Q: The target is a DUF952 domain-containing protein from Evansella, and the binder is a nanobody of 112 residues. Here are the two sequences, each numbered sequentially along its own chain rather than by an antibody scheme.
Target: MIYHILTAEEWEAALKEEQYWPESVDEEGYIHCFTDQQLKTADGSAYPPGKELVLLKIDSAKLDNLVIFEDLNESGTMYPHVYGYLNLDAVVSVTQIANNDTADLTKYIREA
Starting nanobody: EVQLVESGGGLVQAGGSLRLSCVASGIILRDHGLAWYRQPPGNERDWVATIFLDQTAYADSVKGRFTVSRDNAKNTLYLQMNSLEPEDTATYYCWDHSHKIWGQGTLVTVSS

Folding the sequences together gives this model.
């Protein structure tokens, strides 16, 4: 399972369009995702304050596009990147992240 | 035979309410993209609402007035329409994204 965080506005647009195609796919070629362990260190301050966020739990085996684990920013850890749009069939759960509750995202995932 | 059949349309006065139903046969409705669309006379189909897992999304023009829901036991998708306006006059279609199938449509006419 891999995870992706997006705004509620982006998620609503994805539901209308029946696929998720963020600008990062056009600009960088991929969607940045997390493992469950990487959510423990995710920096909630990287997201706009006052925006509602959504956490997607994704079954990577159901994705149409390739997932590559890589460390493009030389952070010391490999992040899952989806190289193309995200087909909604691969989404296993959708979790609302409360506004201002960006400091500890691990409470939104089950321990493996 | 696989089909979606809408019902519950009719003539209603402005301010009134209707509940539309979409019953599936030959398939089981999946919760990965069930939607209502509407086609006003002489216009294209417009998105109205989507249900995806435990999430719902609505077009701005119907937020707060329309509610999409489903009943798995009856294999049925619903649209509750409250505070109807003449601009809501349209043929309403259900859409199952998983099976790529449309219903036949049910006409809603809202008179002033």
């Amino acid at each position: 399972m891999i995870y992706h965080i997006l705004t509620a506005e982006e998620w609503e647009a994805a539901l209308k369009e029946e696929q998720y195609w963020p600008e990062s796919v056009d600009e960088e070629g991929y969607i940045h995702c997390f493992t469950d362990q990487q959510l423990k260190t995710a920096d909630g301050s990287a997201y706009p304050p006052g925006k509602e966020l959504v956490l997607l739990k994704i079954d990577s085996a159901k994705l149409d596009n390739l997932v590559i684990f890589e460390d493009l920013n030389e952070s010391g850890t490999m992040y899952p990147h989806v190289y193309g749009y995200l087909n909604l069939d691969a989404v296993v759960s959708v979790t609302q992240i409360a506004n201002n509750d960006t400091a500890d995202l691990t409470k939104y995932i089950r321990e493996a | 035979e696989v089909q979606l059949v809408e019902s519950g349309g009719g003539l209603v006065q402005a301010g009134g309410s209707l509940r539309l139903s979409c019953v599936a046969s030959g398939i089981i409705l999946r919760d990965h993209g069930l939607a209502w669309y509407r086609q006003p006379p002489g216009n294209e189909r417009d998105w109205v609402a989507t249900i995806f897992l435990d999430q719902t999304a609505y077009a701005d023009s119907v937020k707060g007035r329309f509610t999409v829901s489903r009943d798995n036991a009856k294999n049925t998708l619903y649209l509750q329409m409250n505070s109807l306006e003449p601009e809501d006059t349209a043929t309403y279609y259900c859409w199952d994204h998983s099976h790529k199938i449309w219903g036949q449509g049910t006409l809603v006419t809202v008179s002033s």
What does the site look like?

A: It mixes greasy and charged patches. On the target, Trp11, Leu15 and Leu88 sit in helices, with Val54, Val92 and Val94 on strands and Val91 in a loop. Around them lie acidic Glu12, Glu18 and Asp89, and basic Lys16 and Lys62. The nanobody's CDR2 covers the greasy part, mainly through Phe52, while Trp95 and His97 of CDR3 meet Glu18. His32 of CDR1 reaches Asp89 and Val91, and framework Lys63 pairs with Glu12. Every structure here, and every rise, fall or absence of change in binding, is a computed estimate, not a measurement.

Q: Trial 1 is Tyr58Leu + His97Asn. What do those two residues do, and how does the pair fare?

A: The binder's Tyr58, in CDR2, only grazes the target's Glu12. His97, in CDR3, hydrogen-bonds to Glu18 and rests against it. With both mutations the nanobody is predicted to bind worse, so the starting design remains the working design. The model doesn't settle on a trustworthy placement for the variant, so its new contacts can't be read. Nor can the loss be assigned to one mutation, since they came together.

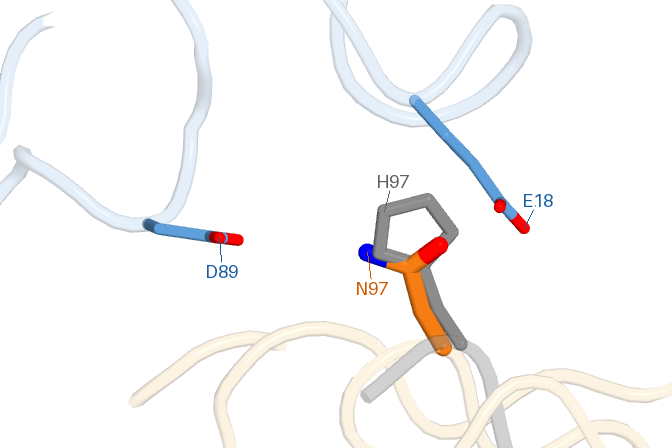
Close-up of His97Asn, with the old side chain in gray, the new one in orange and the target's Glu18 and Asp89 in blue. Here and below, any dashes link polar atoms that lie close in one sampled model; the text counts only contacts that most of the models share.

Q: In trial 2, Asp54Ile swaps a charged residue for a greasy one. What is Asp54 doing?

A: Very little directly: this CDR2 residue makes only slight contact with the target's Val94. Yet the variant is predicted to bind far more weakly, and it is dropped. No reliable pose emerges for Ile54. A greasy side chain near a valine might sound favorable, but so slight a contact doesn't explain so large a loss. Asp54 may matter to the CDR2 loop itself, though that is a guess.

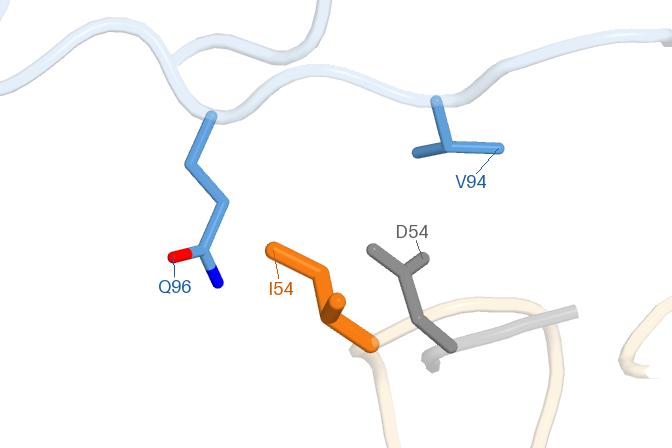
Close-up of Asp54Ile beside the target's Val94 and Gln96.

Q: Trial 3 is next door: Leu53Ala. What does the leucine touch?

A: In the working design, Leu53 of CDR2 lies lightly along the target's strand, near Val91, Val92, Ser93 and Val94. Cut back to alanine, the nanobody is much less likely to bind, by the model, and Leu53 stays. The variant's pose is too uncertain to compare contacts. A plausible reason is size: alanine offers far less greasy surface to a stretch rich in valines.

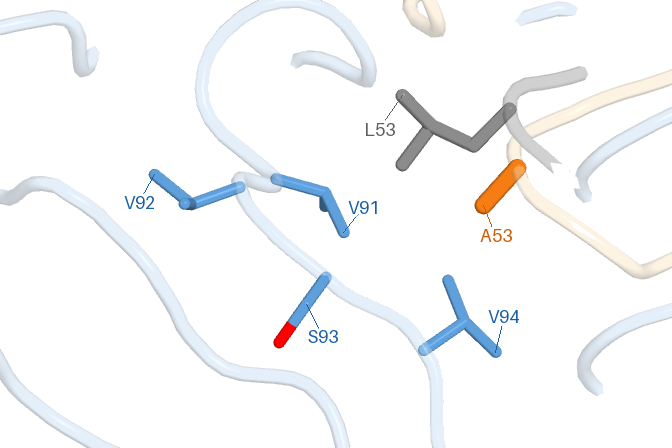
Close-up of Leu53Ala facing the target's Val91, Val92, Ser93 and Val94.

Q: Trial 4 moves to CDR3 with Trp95Tyr, one aromatic for another. What is at stake?

A: Trp95 hydrogen-bonds to the target's Glu18. As tyrosine, the design is predicted to bind worse, and the tryptophan is kept. Again there is no dependable placement to show what Tyr95 does instead. Both residues are aromatic and can hydrogen-bond, so the larger ring of tryptophan may be what counts here.

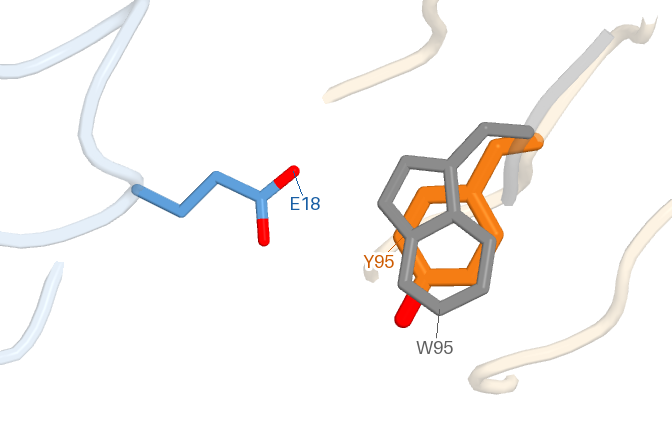
Close-up of Trp95Tyr near the target's Glu18.

Q: Trial 5 returns to position 97, this time alone: His97Thr. What happens there?

A: His97 hydrogen-bonds to the target's Glu18 and packs against it. With threonine, the nanobody is predicted to bind more tightly, so Thr97 is carried forward into the working design. The new residue keeps both kinds of contact with Glu18. Threonine is smaller but still polar, which suits that pairing, though the contacts don't show why it should beat histidine.

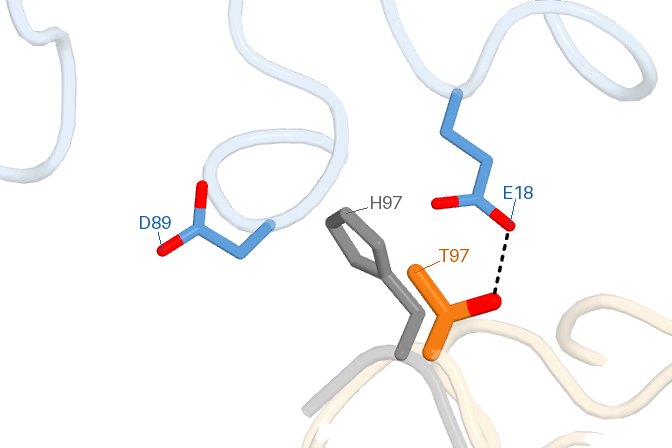
Close-up of His97Thr with the target's Glu18 and Asp89.

Q: With Thr97 in place, trial 6 is Thr50Pro in CDR2. What does Thr50 contribute?

A: Only a glancing contact with the target's Leu15. Even so, proline makes the design far less likely to bind, by the model, and the mutation is rejected. The variant has no pose worth interpreting. Proline restricts the backbone, so a disturbed CDR2 is a reasonable inference; the lost contact alone looks too small to account for the drop.

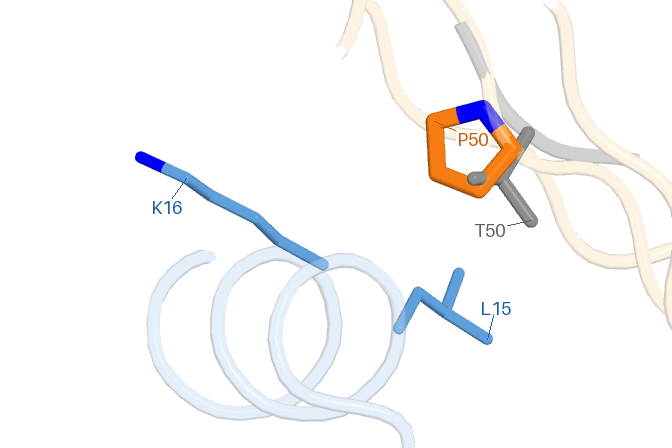
Close-up of Thr50Pro, with the variant laid onto the earlier design's pose, near the target's Leu15 and Lys16.

Q: Trial 7 repeats Trp95Tyr, now alongside Thr97. Does the new neighbor change the answer?

A: In this working design, Trp95 both hydrogen-bonds to the target's Glu18 and packs on it. The tyrosine version is still predicted to bind worse, so Trp95 stays. This time the contacts are legible: Tyr95 keeps the packing but loses the hydrogen bond, while the binder's Tyr37 gains one to the same Glu18. That substitute evidently doesn't make up the difference, which again fits a preference for the larger aromatic.

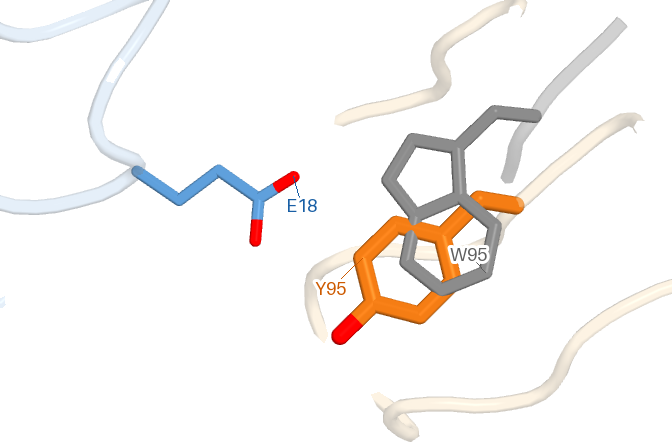
Close-up of Trp95Tyr at the target's Glu18, in the design carrying Thr97.

Q: Trial 8 is another pair: His32Arg + Gln55Tyr. Where do these sit?

A: His32, in CDR1, packs on the target's Asp89; Gln55, in CDR2, packs on Val94. Together the mutations give a design that is more likely to bind, by the model, and both are carried forward. Arg32 still packs on Asp89 and hydrogen-bonds to the backbone of Val91, although its positive charge sits close to the target's Lys62. Tyr55 spreads over Trp11, Glu12, Leu15, Val54, Val94 and Gln96, and hydrogen-bonds to Glu12. Elsewhere, Leu53 now packs on Val92, while Lys63 loses its salt bridge with Glu12. Tyrosine's broad, partly greasy ring suits this mixed surface, but the two mutations were never separated, so neither can claim the gain.

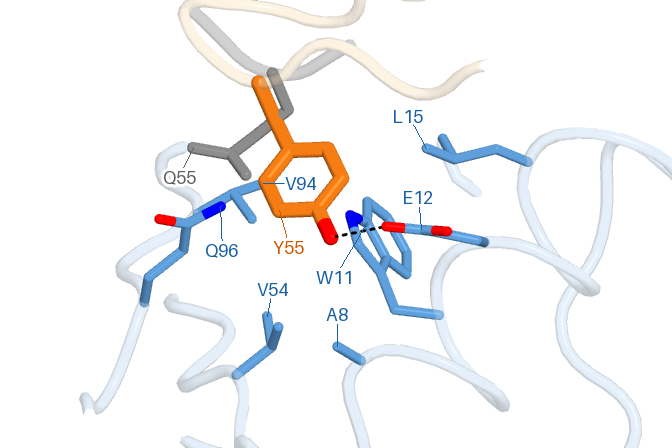
Close-up of Gln55Tyr among the target's Ala8, Trp11, Glu12, Leu15, Val54, Val94 and Gln96.

Q: Trial 9 is Ala57Lys, which puts a positive charge near an acidic residue. What does Ala57 touch?

A: This CDR2 alanine packs on the target's Glu12. Despite the opposite charges, the lysine variant is predicted to bind far worse, and Ala57 is retained. No confident placement shows where the lysine goes. It is both much longer than alanine and charged, and either property could be unwelcome at so close a contact.

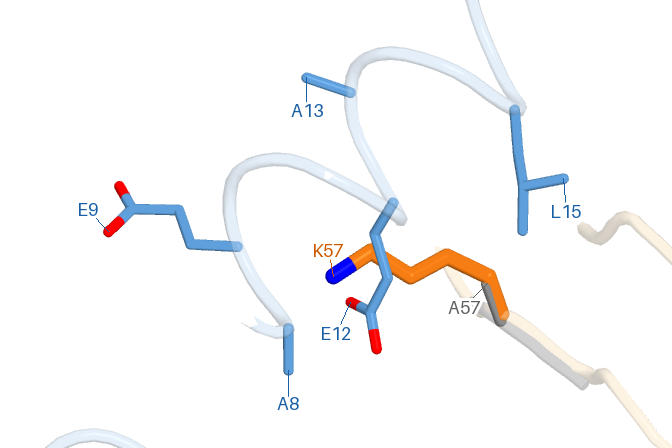
Close-up of Ala57Lys, with the variant laid onto the earlier design's pose, near the target's Ala8, Glu9, Glu12, Ala13 and Leu15.

Q: Trial 10 is Ile28Thr in CDR1. Does Ile28 reach the target?

A: No, it has no steady contact there. Predicted binding is essentially unchanged, and the working design keeps Ile28. Thr28 makes no steady contact either, so trading a greasy side chain for a polar one has little to act on at the interface.

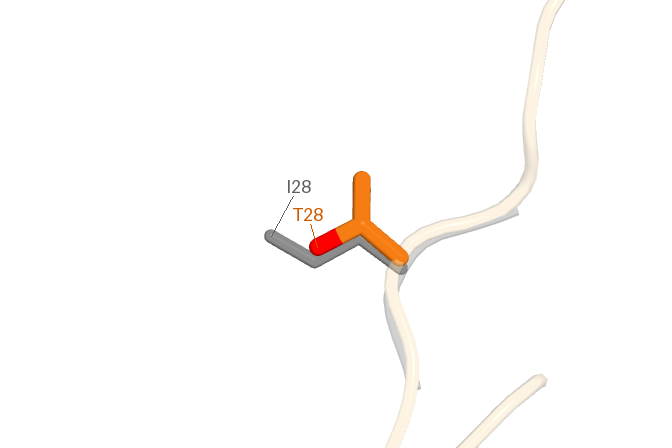
Close-up of Ile28Thr, where no target residue is near enough to be drawn.

Q: Trial 11 comes back to position 57 with Ala57Leu: greasy like alanine, but larger. How does that go?

A: Ala57 packs on the target's Glu12, as before. With leucine the nanobody is predicted to bind more weakly, so the mutation isn't kept. Leu57 actually touches more, packing on both Glu12 and Lys16. Extra contact isn't automatically useful: these are charged neighbors, and the added bulk may fit poorly.

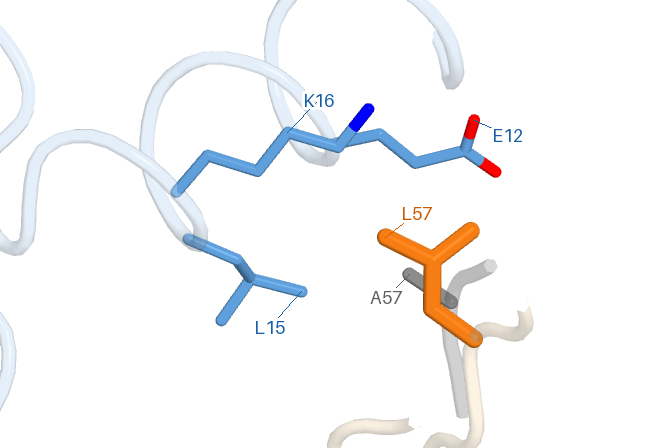
Close-up of Ala57Leu with the target's Glu12, Leu15 and Lys16.

Q: Trial 12 pairs Phe52His with Thr97Ile. What do the originals hold?

A: Phe52, in CDR2, packs on a greasy cluster of the target: Trp11, Leu15, Leu88, Val91 and Val94. Thr97, in CDR3, hydrogen-bonds to Glu18 and packs on it. The double variant is much less likely to bind, by the model, and both mutations are discarded. Its pose is too unsure to reveal new contacts. Histidine is more polar than phenylalanine, a poor match for such a cluster, but the pair doesn't show how much each change costs.

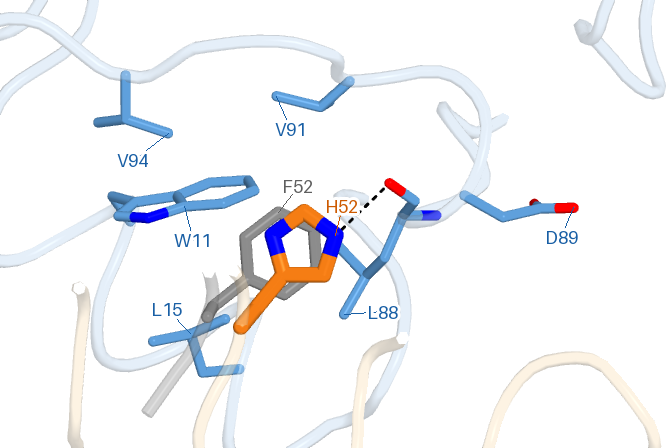
Close-up of Phe52His around the target's Trp11, Leu15, Leu88, Asp89, Val91 and Val94.

Q: Trial 13 tries a small change at 57: Ala57Ser. Is that gentler than lysine or leucine?

A: Ala57 still packs on the target's Glu12. Small as the change is, the serine variant is predicted to bind far more weakly, and alanine stays. Ser57 keeps the packing on Glu12, so the contacts don't explain the size of the loss. Serine is close to alanine in size but polar, which hints that this spot wants a side chain both small and nonpolar.

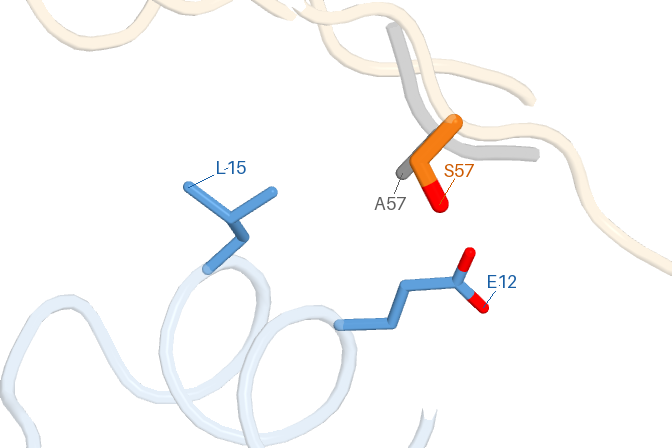
Close-up of Ala57Ser near the target's Glu12 and Leu15.

Q: Trial 14 is Thr97Val, similar in size but without the polar group. What does that test?

A: It tests the hydrogen bond between Thr97 and the target's Glu18, which accompanies packing on the same residue. The model sees no real difference in binding, and Thr97 remains. Val97 loses the hydrogen bond but still packs on Glu18. The bond may therefore add little here, with similar size preserving what matters.

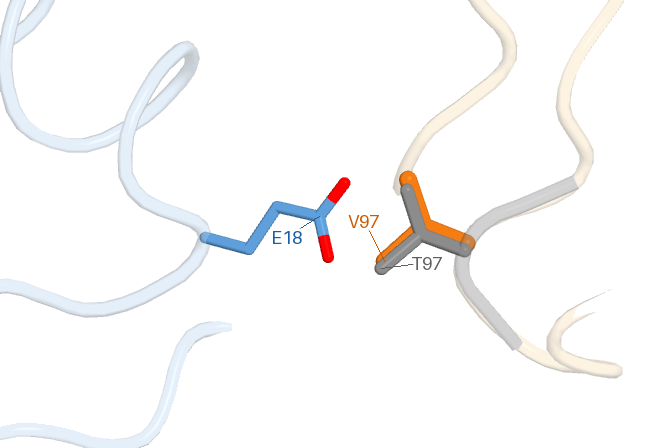
Close-up of Thr97Val at the target's Glu18.

Q: Trial 15 is Arg30Gly in CDR1. What is Arg30 touching?

A: Nothing steady on the target. Even so, the glycine variant is predicted to bind better, and Gly30 joins the working design. It makes no steady contact itself, but salt bridges shift elsewhere: the binder's Lys63 regains its link to Glu12, while Lys100 loses one to Glu18. That is one gained for one lost, so the contacts don't explain the improvement.

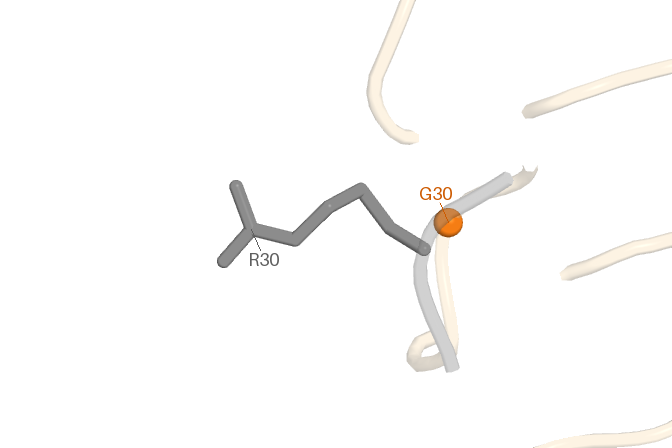
Close-up of Arg30Gly, where no target residue is near enough to be drawn.

Q: Trial 16 repeats Ala57Leu, now with Gly30 present. Is the verdict the same?

A: Ala57 again packs on the target's Glu12. Leucine is now predicted to bind far worse, a heavier loss than before, and it is turned down. Leu57 packs on Glu12 and Leu15, and Lys100 recovers its salt bridge with Glu18. But Tyr55 loses both its packing on Glu12 and its hydrogen bond to it, and the Lys63 salt bridge to Glu12 goes too. The larger side chain probably disturbs its neighbors around Glu12.

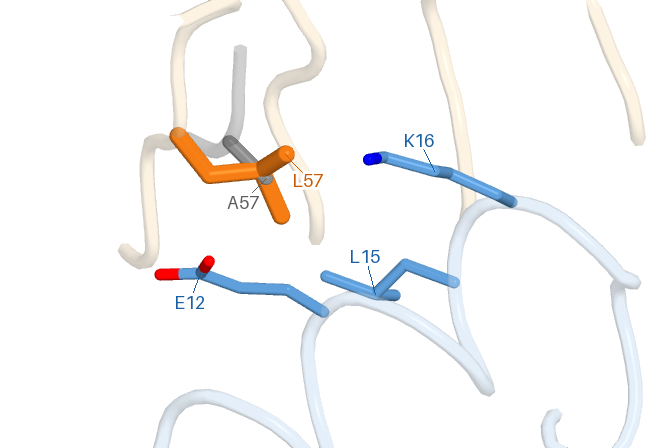
Close-up of Ala57Leu with the target's Glu12, Leu15 and Lys16, in the design carrying Gly30.

Q: Trial 17 repeats Ile28Thr on the same working design. Anything new?

A: Ile28 still has no steady contact with the target, and neither does Thr28. Predicted binding again stays level, and Ile28 is kept. The repeat fits a position that lies outside the interface.

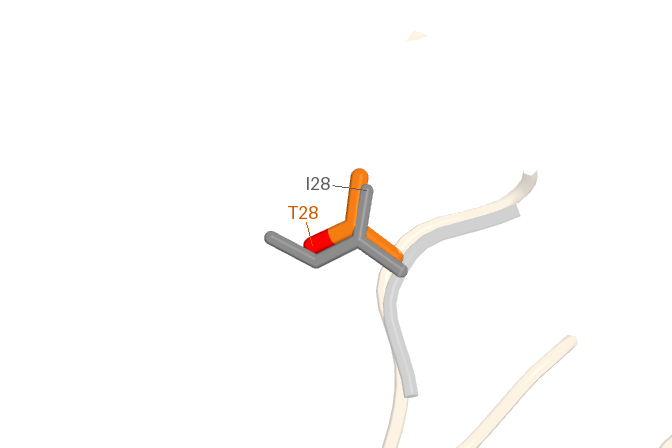
Close-up of Ile28Thr in the design carrying Gly30, with no target residue near enough to be drawn.

Q: Which design comes out best overall?

A: The one carrying Arg30Gly, His32Arg, Gln55Tyr and His97Thr. It is predicted to bind far better than the start, and the model is confident of its interface, though whether it truly binds is unknown.
Best design: EVQLVESGGGLVQAGGSLRLSCVASGIILGDRGLAWYRQPPGNERDWVATIFLDYTAYADSVKGRFTVSRDNAKNTLYLQMNSLEPEDTATYYCWDTSHKIWGQGTLVTVSS

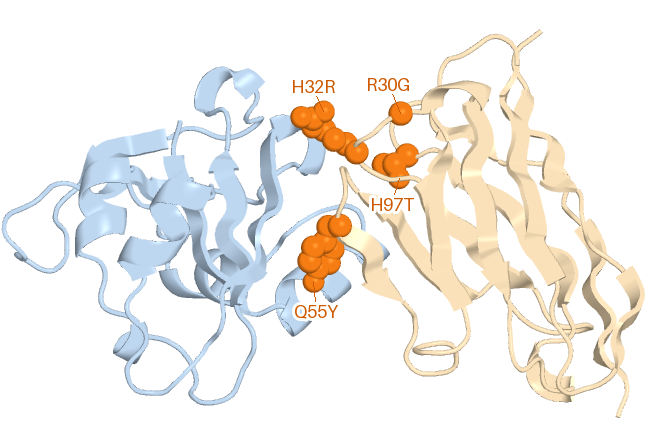
The whole complex, with the target in pale blue, the nanobody in pale orange and the side chains that differ from the start as orange spheres.

Q: So what does this target want from a binder?

A: The predictions favor a CDR2 that covers the greasy surface. Leucine at 53 is clearly preferred to alanine. Phenylalanine at 52 fits the cluster around Trp11, Leu15 and Leu88, though it was changed only alongside position 97. Tyrosine at 55 suits the mixed patch around Glu12, and arginine at 32 suits Asp89 and Val91, but those two arrived together, so their separate worth is open.

Position 57 wants to stay alanine: lysine, leucine and serine all lose, so avoid bulk or polarity there. Keep Asp54, and avoid proline at 50, even though both residues barely meet the target.

Facing Glu18, tryptophan at 95 beats tyrosine in both trials. At 97, threonine is favored over histidine and valine does about as well, while asparagine and isoleucine were tried only in losing pairs. Lys63 can pair with Glu12 and Trp47 packs on Lys16, but neither was varied. Away from the contacts, position 28 tolerates change, while glycine at 30 helps for reasons the contacts leave unexplained.